# Fitting a minibinder to small, acid-soluble spore protein 1

How do you hold on to a small helical protein whose surface mixes greasy side chains, charged ones and glycines with no side chain at all? Covering nonpolar surface usually helps, but any polar group covered along with it needs a replacement for the water it loses. That is the problem posed by small, acid-soluble spore protein 1 from Bacillus cereus, paired here with an 80-residue minibinder of three helices.

Target sequence: MGKNNSGSRNEVLVRGAEQALDQMKYEIAQEFGVQLGADTTARSNGSVGGEITKRLVAMAEQQLGGRANR

Starting binder: SEKWIEEFAELGAKKLFKDILESAGADPEDKKENLRQLEDHEDVIIKMFVEKLKKELRKYASGKNGKIVKEIFKLLLANQ

Structure prediction before any mutation:
């Protein structure tokens, strides 16, 4: 069952693209005020998930209809 | 021309949304409501992430490494 051609070359390229996507994810998370991963003591207090949700929901509602104050 | 950018932006946005769901689920007191609100707005949130990712991908594609970035993402699409 092994690979039958130059699959290692494709695997190197795929890994590079995954790293680029991961870097872009972190930049977007920072821009929206979202922190990914397990880095912080404040997250152990249990309210950080609620703040992330409220911020993203507010941004989503602004995207849907910024003219409506709802 | 830029179809690969859109498809990769969707892939990255879905991965980012999944990571956020895992972070939002770390609060046991609000876990169900947080997940519900995120899932209720999933389509719009993913669209926001897609638009931001498209802008970032265009920067990479037009920068010094643009040709390499483009080839890498095309291979990822072919492996979908």
């Amino acid at each position: 069952m092994g690979k039958n051609n130059s699959g290692s070359r494709n695997e190197v390229l795929v890994r590079g693209a995954e790293q680029a996507l991961d870097q872009m994810k972190y930049e977007i998370a920072q821009e929206f005020g979202v922190q990914l991963g397990a880095d912080t003591t404040a997250r152990s207090n249990g309210s950080v998930g609620g703040e992330i949700t409220k911020r993203l929901v507010a941004m989503a509602e602004q995207q849907l209809g910024g003219r409506a104050n709802r | 021309s830029e179809k690969w950018i859109e498809e990769f932006a969707e892939l990255g946005a879905k991965k980012l949304f999944k990571d956020i769901l895992e972070s939002a689920g770390a609060d046991p007191e609000d876990k169900k409501e947080n997940l519900r609100q995120l899932e209720d707005h999933e389509d719009v949130i993913i669209k926001m992430f897609v638009e931001k990712l498209k802008k970032e991908l265009r920067k990479y594609a037009s920068g010094k490494n643009g040709k390499i970035v483009k080839e890498i993402f095309k291979l990822l699409l072919a492996n979908q």

All structures here are modeled, so read every effect on binding as a prediction and not a measurement. Each candidate is made from the running best and compared with it. Initially that is the starting binder, which has no reliable placement on the target.

## The binder's second helix and its neighbors

The Q37S form of the binder is predicted to grip the target just as poorly as the start. Serine shortens a polar side chain in helix 2, but neither version settles into a trustworthy complex, so there are no contacts to compare. Gln37 stays.

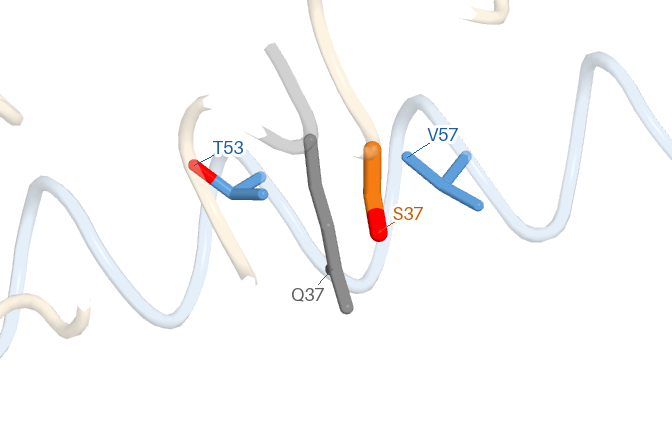
Q37S near target Thr53 and Val57, with the old side chain in gray, the new one in orange and target residues in blue. In every panel, a dashed line is a polar contact in that particular model; the description keeps to bonds found in a majority of the models.

The complex formed by the target and the binder bearing E56R is likely tighter than with the running best. A defined interface now appears, with Arg56 in helix 2 lying against target Met24 and forming a salt bridge to target Glu27. The original glutamate would presumably be repelled there, whereas arginine offers the opposite charge and a long stalk to cover the methionine. E56R is carried forward.

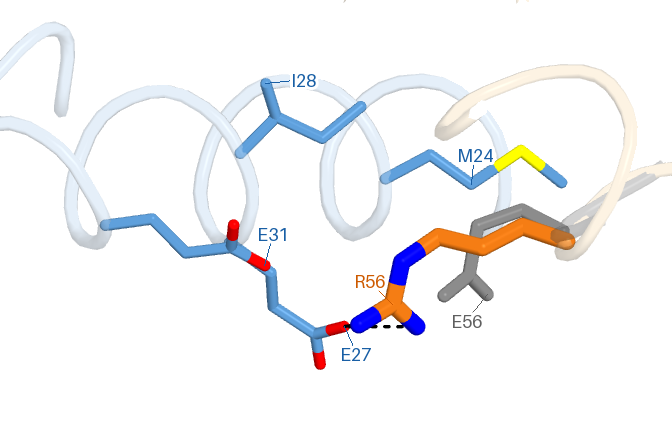
E56R with target Met24, Glu27, Ile28 and Glu31, the old binder overlaid on the new pose.

Once Y60A is introduced, the binder is predicted to become neither tighter nor weaker. Tyr60, further along helix 2, covers target Ala20 and Met24. The tie suggests that its ring contributes little, although the alanine variant cannot be placed with certainty. The running best keeps Tyr60.

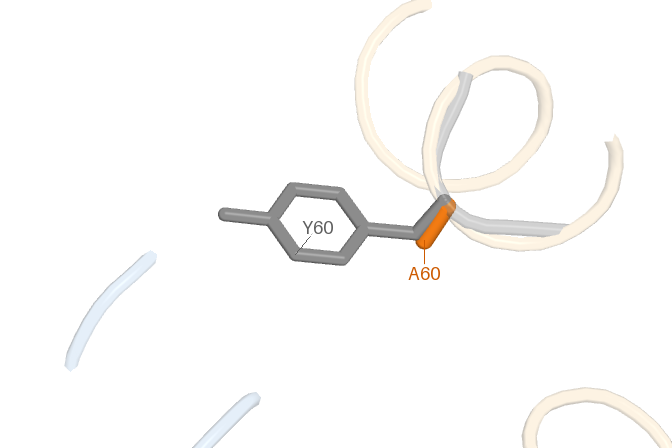
Y60A with the old binder overlaid on the new pose and no target residue near enough to draw.

Computationally, the binder carrying I20A/L57W binds unfavorably compared with the running best. Ile20 in helix 1 normally meets target Leu56, and Leu57 in helix 2 meets target Met24. With both changed, the binding mode becomes uncertain. Lost packing at one site or excess bulk at the other could be responsible, and neither mutation is kept.

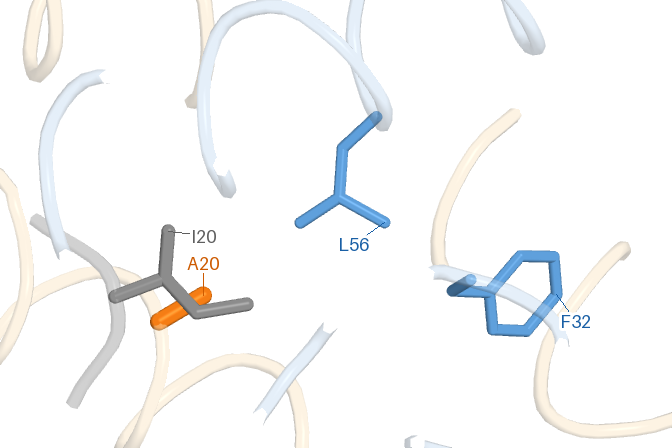
I20A beside target Phe32 and Leu56.

The Y60V form is expected to grip the target about as tightly as the running best. Where tyrosine covers target Ala20 and Met24, valine only grazes Met24. Elsewhere, binder Asp19 gains a salt bridge to target Lys25, and binder Ala24 and Ala26 reach target Gly49 and Thr41, while binder Phe49 leaves target Leu56. These shifts may cancel out, and the mutation is not kept.

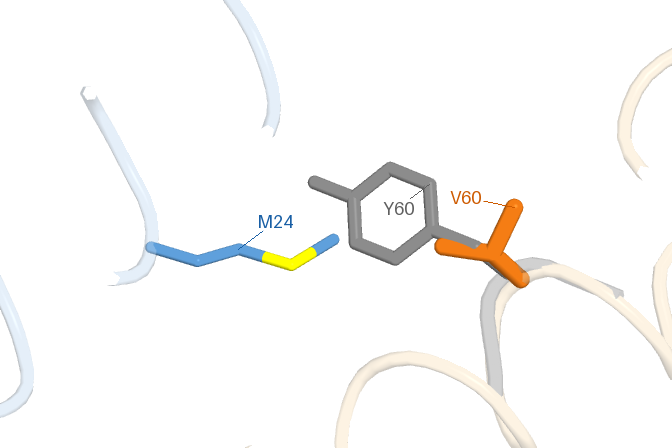
Y60V beside target Met24, the old binder overlaid on the new pose.

The complex with the binder bearing K15A/Y60R is likely no different in strength from the running best. Lys15 in helix 1 sits near target Lys25, so alanine should remove a repulsion, while arginine replaces the ring lying on target Ala20 and Met24. The new model is too uncertain to show whether one change offsets the other. The running best stands, though the ties suggest that binder position 60 is tolerant.

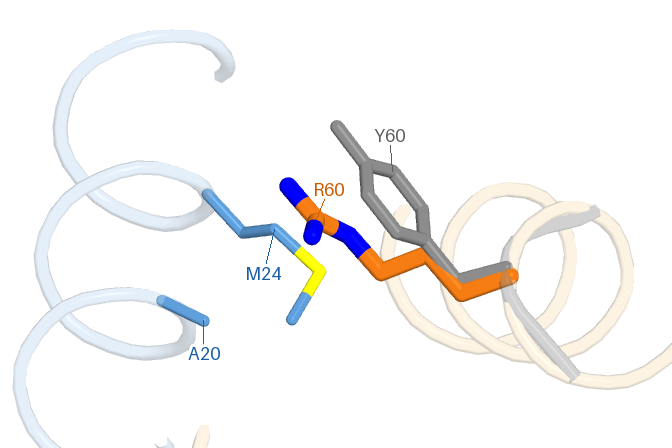
Y60R with target Ala20 and Met24, the old binder overlaid on the new pose.

Once R56Y/L57V is introduced, predicted binding becomes weaker. Both original residues touch target Met24, and Arg56 also pairs with target Glu27. Tyrosine cannot supply that charge, valine has less reach than leucine, and the variant loses its defined placement. Either mutation could be at fault, and both are dropped.

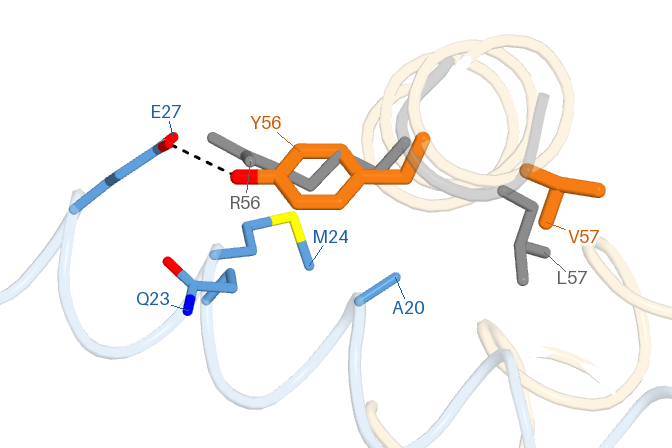
R56Y/L57V with target Ala20, Gln23, Met24 and Glu27, the old binder overlaid on the new pose.

## Around target Ile28, Phe32 and Leu56

Computationally, the binder carrying A24S/F49V compares unfavorably with the running best. Ala24 in helix 1 only brushes target Gly49, whereas Phe49 in helix 2 nestles among target Ile28, Phe32 and Leu56. The candidate has no dependable binding mode and is set aside. Losing the large ring looks the likelier cause, but the pair does not isolate it.

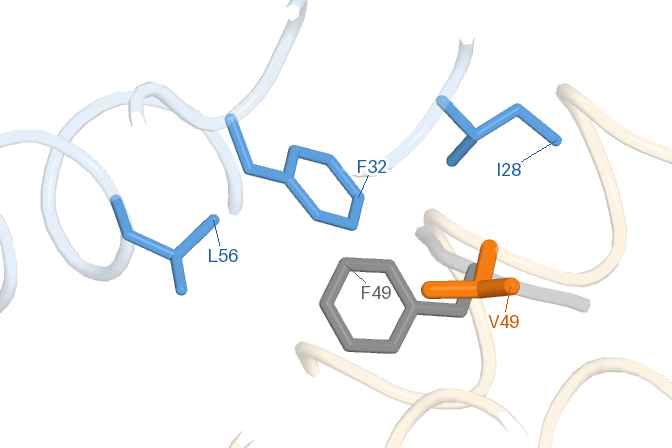
F49V facing target Ile28, Phe32 and Leu56.

The F49R form is predicted to grip the target less tightly. This mutation stands alone, so the loss belongs to binder position 49. Phenylalanine's contacts with target Ile28, Phe32 and Leu56 give way to an unresolved complex. Arginine is long enough, but burying its charge among hydrocarbons is probably costly, and Phe49 stays.

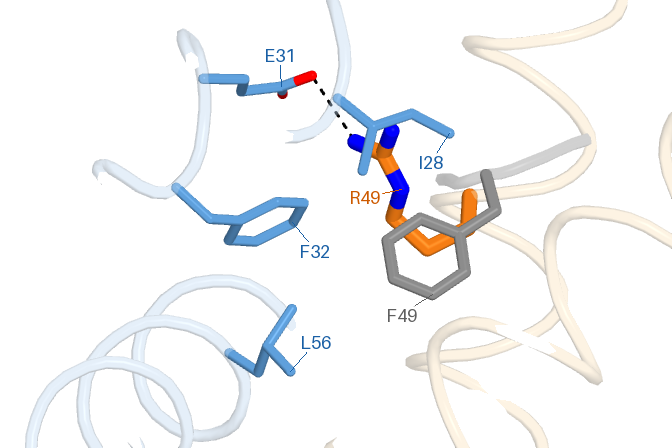
F49R with target Ile28, Glu31, Phe32 and Leu56.

The complex with the binder bearing F49D/R56F is likely looser than with the running best. Aspartate replaces the ring at that same nonpolar patch, and phenylalanine removes the charge that pairs with target Glu27. Both look like chemical mismatches, though there is no reliable structure to help divide the blame. Neither is kept.

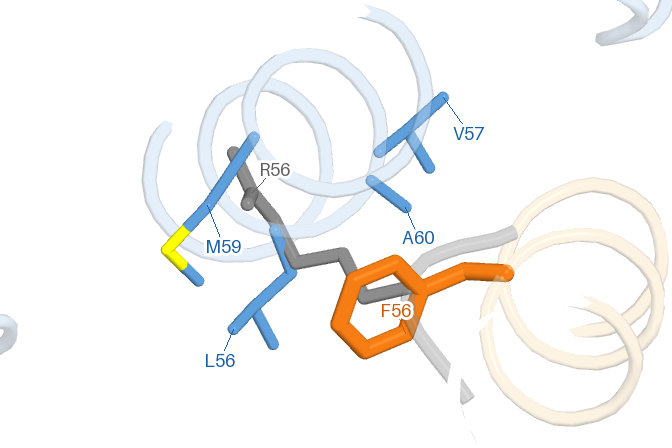
R56F with target Leu56, Val57, Met59 and Ala60, the old binder overlaid on the new pose.

## Along the target's helices

Once V44Y/M48V is introduced, the binder is expected to become weaker. In helix 2, Val44 rests on target Ala60 and Leu64, and Met48 stretches across target Met59, Ala60 and Gln63. Tyrosine may crowd the first spot, or the short, branched valine may fail to span the second. The candidate's placement is uncertain, and it is discarded.

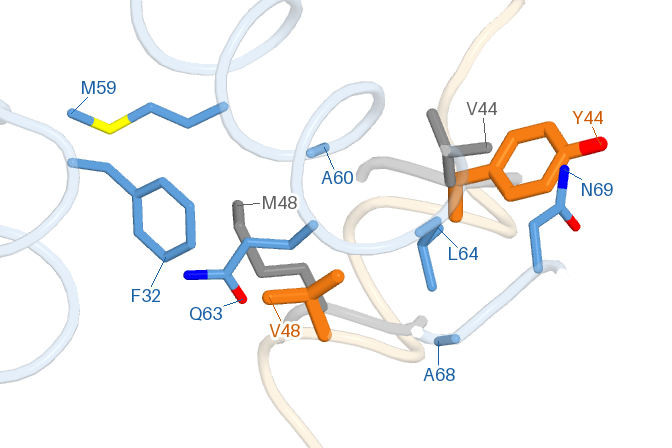
V44Y/M48V near target Phe32, Met59, Ala60, Gln63 and Leu64.

Computationally, the binder carrying I45L/L57W binds comparably to the running best, which is retained. Ile45 in helix 2 makes only glancing contact with target Leu56 and Ala60, and binder Leu57 touches target Met24. The replacements' contacts cannot be read reliably. Since L57W is tolerated here, suspicion for the earlier I20A/L57W loss shifts toward I20A, without proving it.

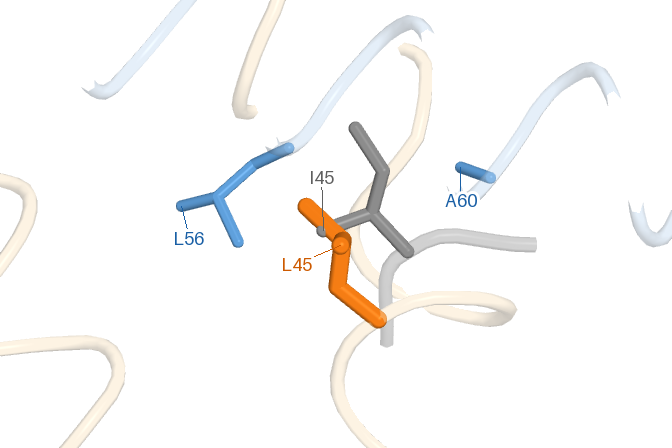
I45L beside target Leu56 and Ala60.

The L53F/I72A form is predicted to grip the target more tightly. Leu53 in helix 2 touches target Met24 and Ile28, and phenylalanine keeps both while extending to target Leu21 and Lys25. In helix 3, Ala72 retains target Leu13 but gives up isoleucine's contact with target Ala17.

The surroundings adjust too. Binder Lys15 reaches target Leu21, binder Asp19 forms a salt bridge with target Lys25, and binder Glu71 meets target Leu13, while binder Phe49 and Tyr60 lose target Ile28 and Ala20, respectively. A broader ring covering more nonpolar surface is a plausible explanation, but neither mutation is tested alone. Both enter the running best.

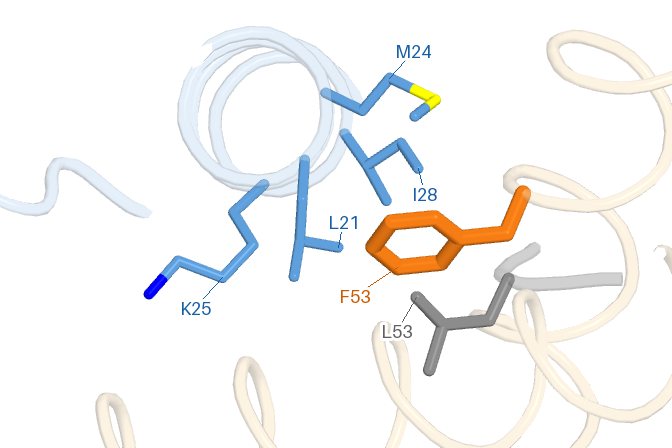
L53F among target Leu21, Met24, Lys25 and Ile28.

## The binder's first helix and the loop after it

The complex with the binder bearing D27L/A72V is likely looser than with the running best. Asp27 in the binder's loop has no consistent partner at this stage, whereas leucine touches target Gly46 and Gly49. Binder Val72 keeps target Leu13 and recovers target Ala17. Binder Ser23 also reaches target Val48, and binder Asn34 hydrogen-bonds to the backbone of target Gly49.

Against that, binder Gln37 and Leu38 lose target Thr53 and Leu56, and binder Lys15 leaves target Leu21 to sit near the like charge of target Lys25. The added contacts may come at the expense of a better overall fit. Neither mutation is kept.

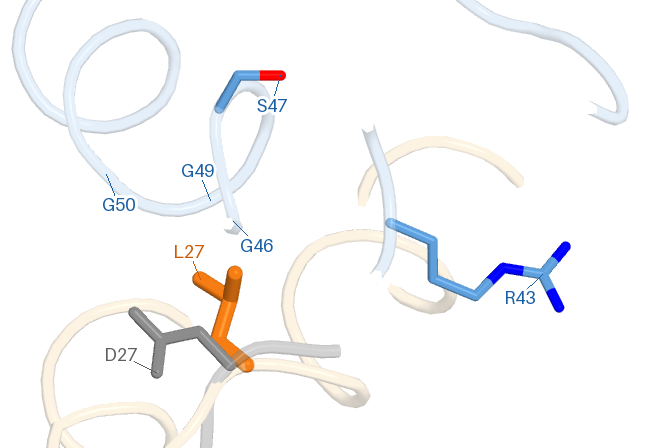
D27L near target Arg43, Gly46, Ser47, Gly49 and Gly50.

Once S23I/L57I is introduced, predicted binding becomes tighter. Ser23 in helix 1 only skims target Gly49 and Ile52, while isoleucine sits against target Arg43 and Ile52. Binder Ile57 touches target Met24 just as leucine does. Binder Leu11, Asp19 and Tyr60 also gain packing with target Leu21, Lys25 and Ala20, respectively. The extra nonpolar surface at binder position 23 is the more visible change, but the credit belongs to the pair, and both are carried forward.

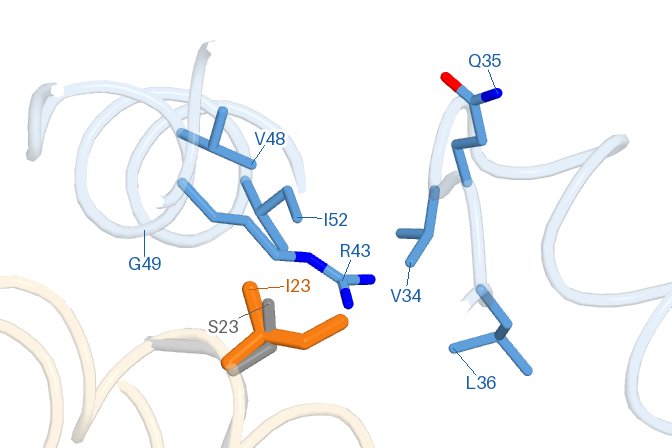
S23I near target Val34, Leu36, Arg43, Gly49 and Ile52.

Computationally, the binder carrying D27E binds unfavorably compared with the running best. By now, binder Asp27 hydrogen-bonds to the backbone of target Gly50. The longer glutamate bonds instead to the backbone of target Val48 and Gly49, and lies against target Gly46 and Ser47. Binder Lys31 gains a hydrogen bond to the backbone of target Gly46 and binder His41 gains packing with target Glu61, but binder Asp19 loses its packing against target Lys25. These contacts do not clearly explain the loss, though the extra length may shift the loop. Asp27 stays.

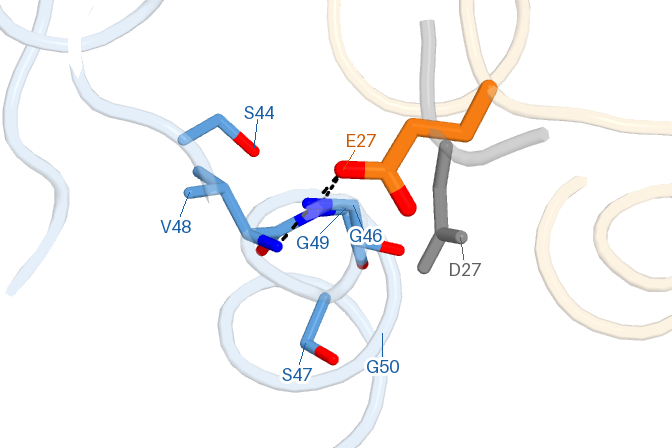
D27E beside target Gly46, Ser47, Val48, Gly49 and Gly50.

The F8A form is expected to grip the target more tightly. Phe8 in helix 1 leans on target Leu21, which alanine hardly reaches. However, Phe73 in helix 3 now moves from target Ala20 onto Leu21, and binder Leu16 gains target Ala29, while binder Lys15 loses target Leu21. Removing the ring may give its neighbors room to settle. F8A joins the running best.

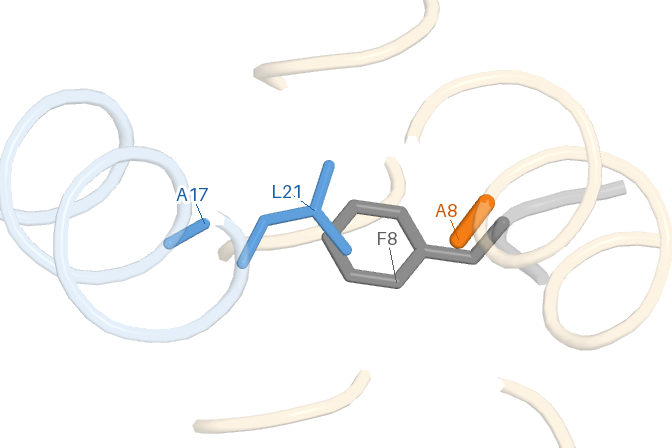
F8A near target Ala17 and Leu21.

The complex with the binder bearing I20F/K52W is likely looser than with the running best. Binder Ile20 contacts target Val34 and Leu56, and phenylalanine adds target Ala29, Phe32 and Ile52. In helix 2, Trp52 keeps lysine's packing against target Ile28 and Phe32, but merely touches target Glu31 where lysine forms a salt bridge.

Binder Glu22 and Ile23 gain target Thr41, and Ile23 also reaches target Val48. Meanwhile, binder Leu16 and Met48 lose target Ala29 and Phe32, and binder His41 loses its hydrogen bond to target Glu61. The missing charge pair, or displacement by the bulky rings, could outweigh the added contact. Neither mutation is kept.

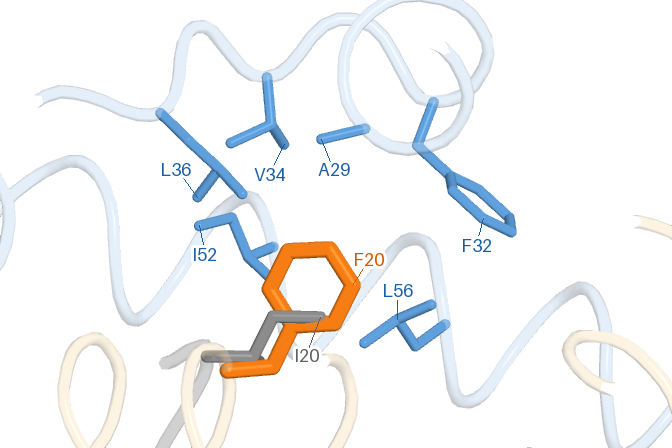
I20F among target Ala29, Phe32, Val34, Leu36, Ile52 and Leu56.

## The interface as a whole

The overall best carries F8A/S23I/L53F/E56R/L57I/I72A. It is predicted to bind far better than the start, with a confidently modeled interface.

Its sequence: SEKWIEEAAELGAKKLFKDILEIAGADPEDKKENLRQLEDHEDVIIKMFVEKFKKRIRKYASGKNGKIVKEAFKLLLANQ

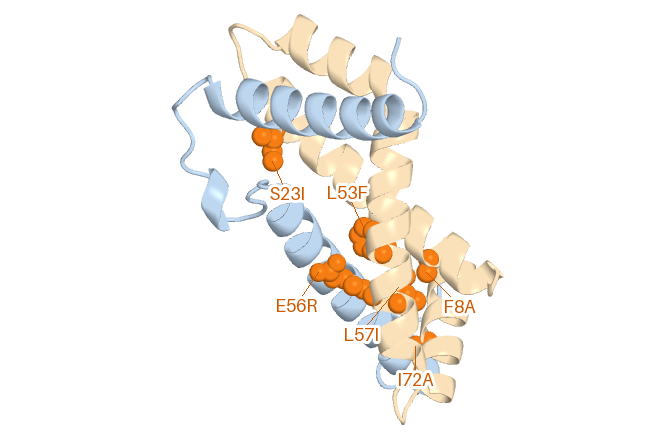
The whole final complex, with the target in pale blue, the binder in pale orange and side chains that differ from the start as orange spheres.

The predictions favor a nonpolar center with matched charges beside it. At the center, binder Phe49 covers target Phe32 and Leu56, and binder Phe53 spans target Leu21, Met24, Lys25 and Ile28. Aliphatic side chains at binder positions 16, 20, 23, 44 and 48 extend that surface, while helix 3 covers target Leu13 and Ala17. Support for most of these comes from paired mutations or modeled contacts alone.

The clearest charge preference is for arginine over glutamate at binder position 56, which in the final model pairs with target Glu27 and Glu31. Binder Lys52 also pairs with target Glu31, and binder Asp19 with target Lys25. Against the target's glycine-rich stretch, binder position 27 does better with a short aspartate than with glutamate. Binder position 8 favors alanine over phenylalanine, and position 60 appears permissive.

The predictions argue against putting a charge at binder position 49, trading the salt-bridging residues for aromatics, or adding bulk simply to touch more of the target. They favor a larger side chain where it covers nonpolar surface and leaves the neighboring charge pairs intact.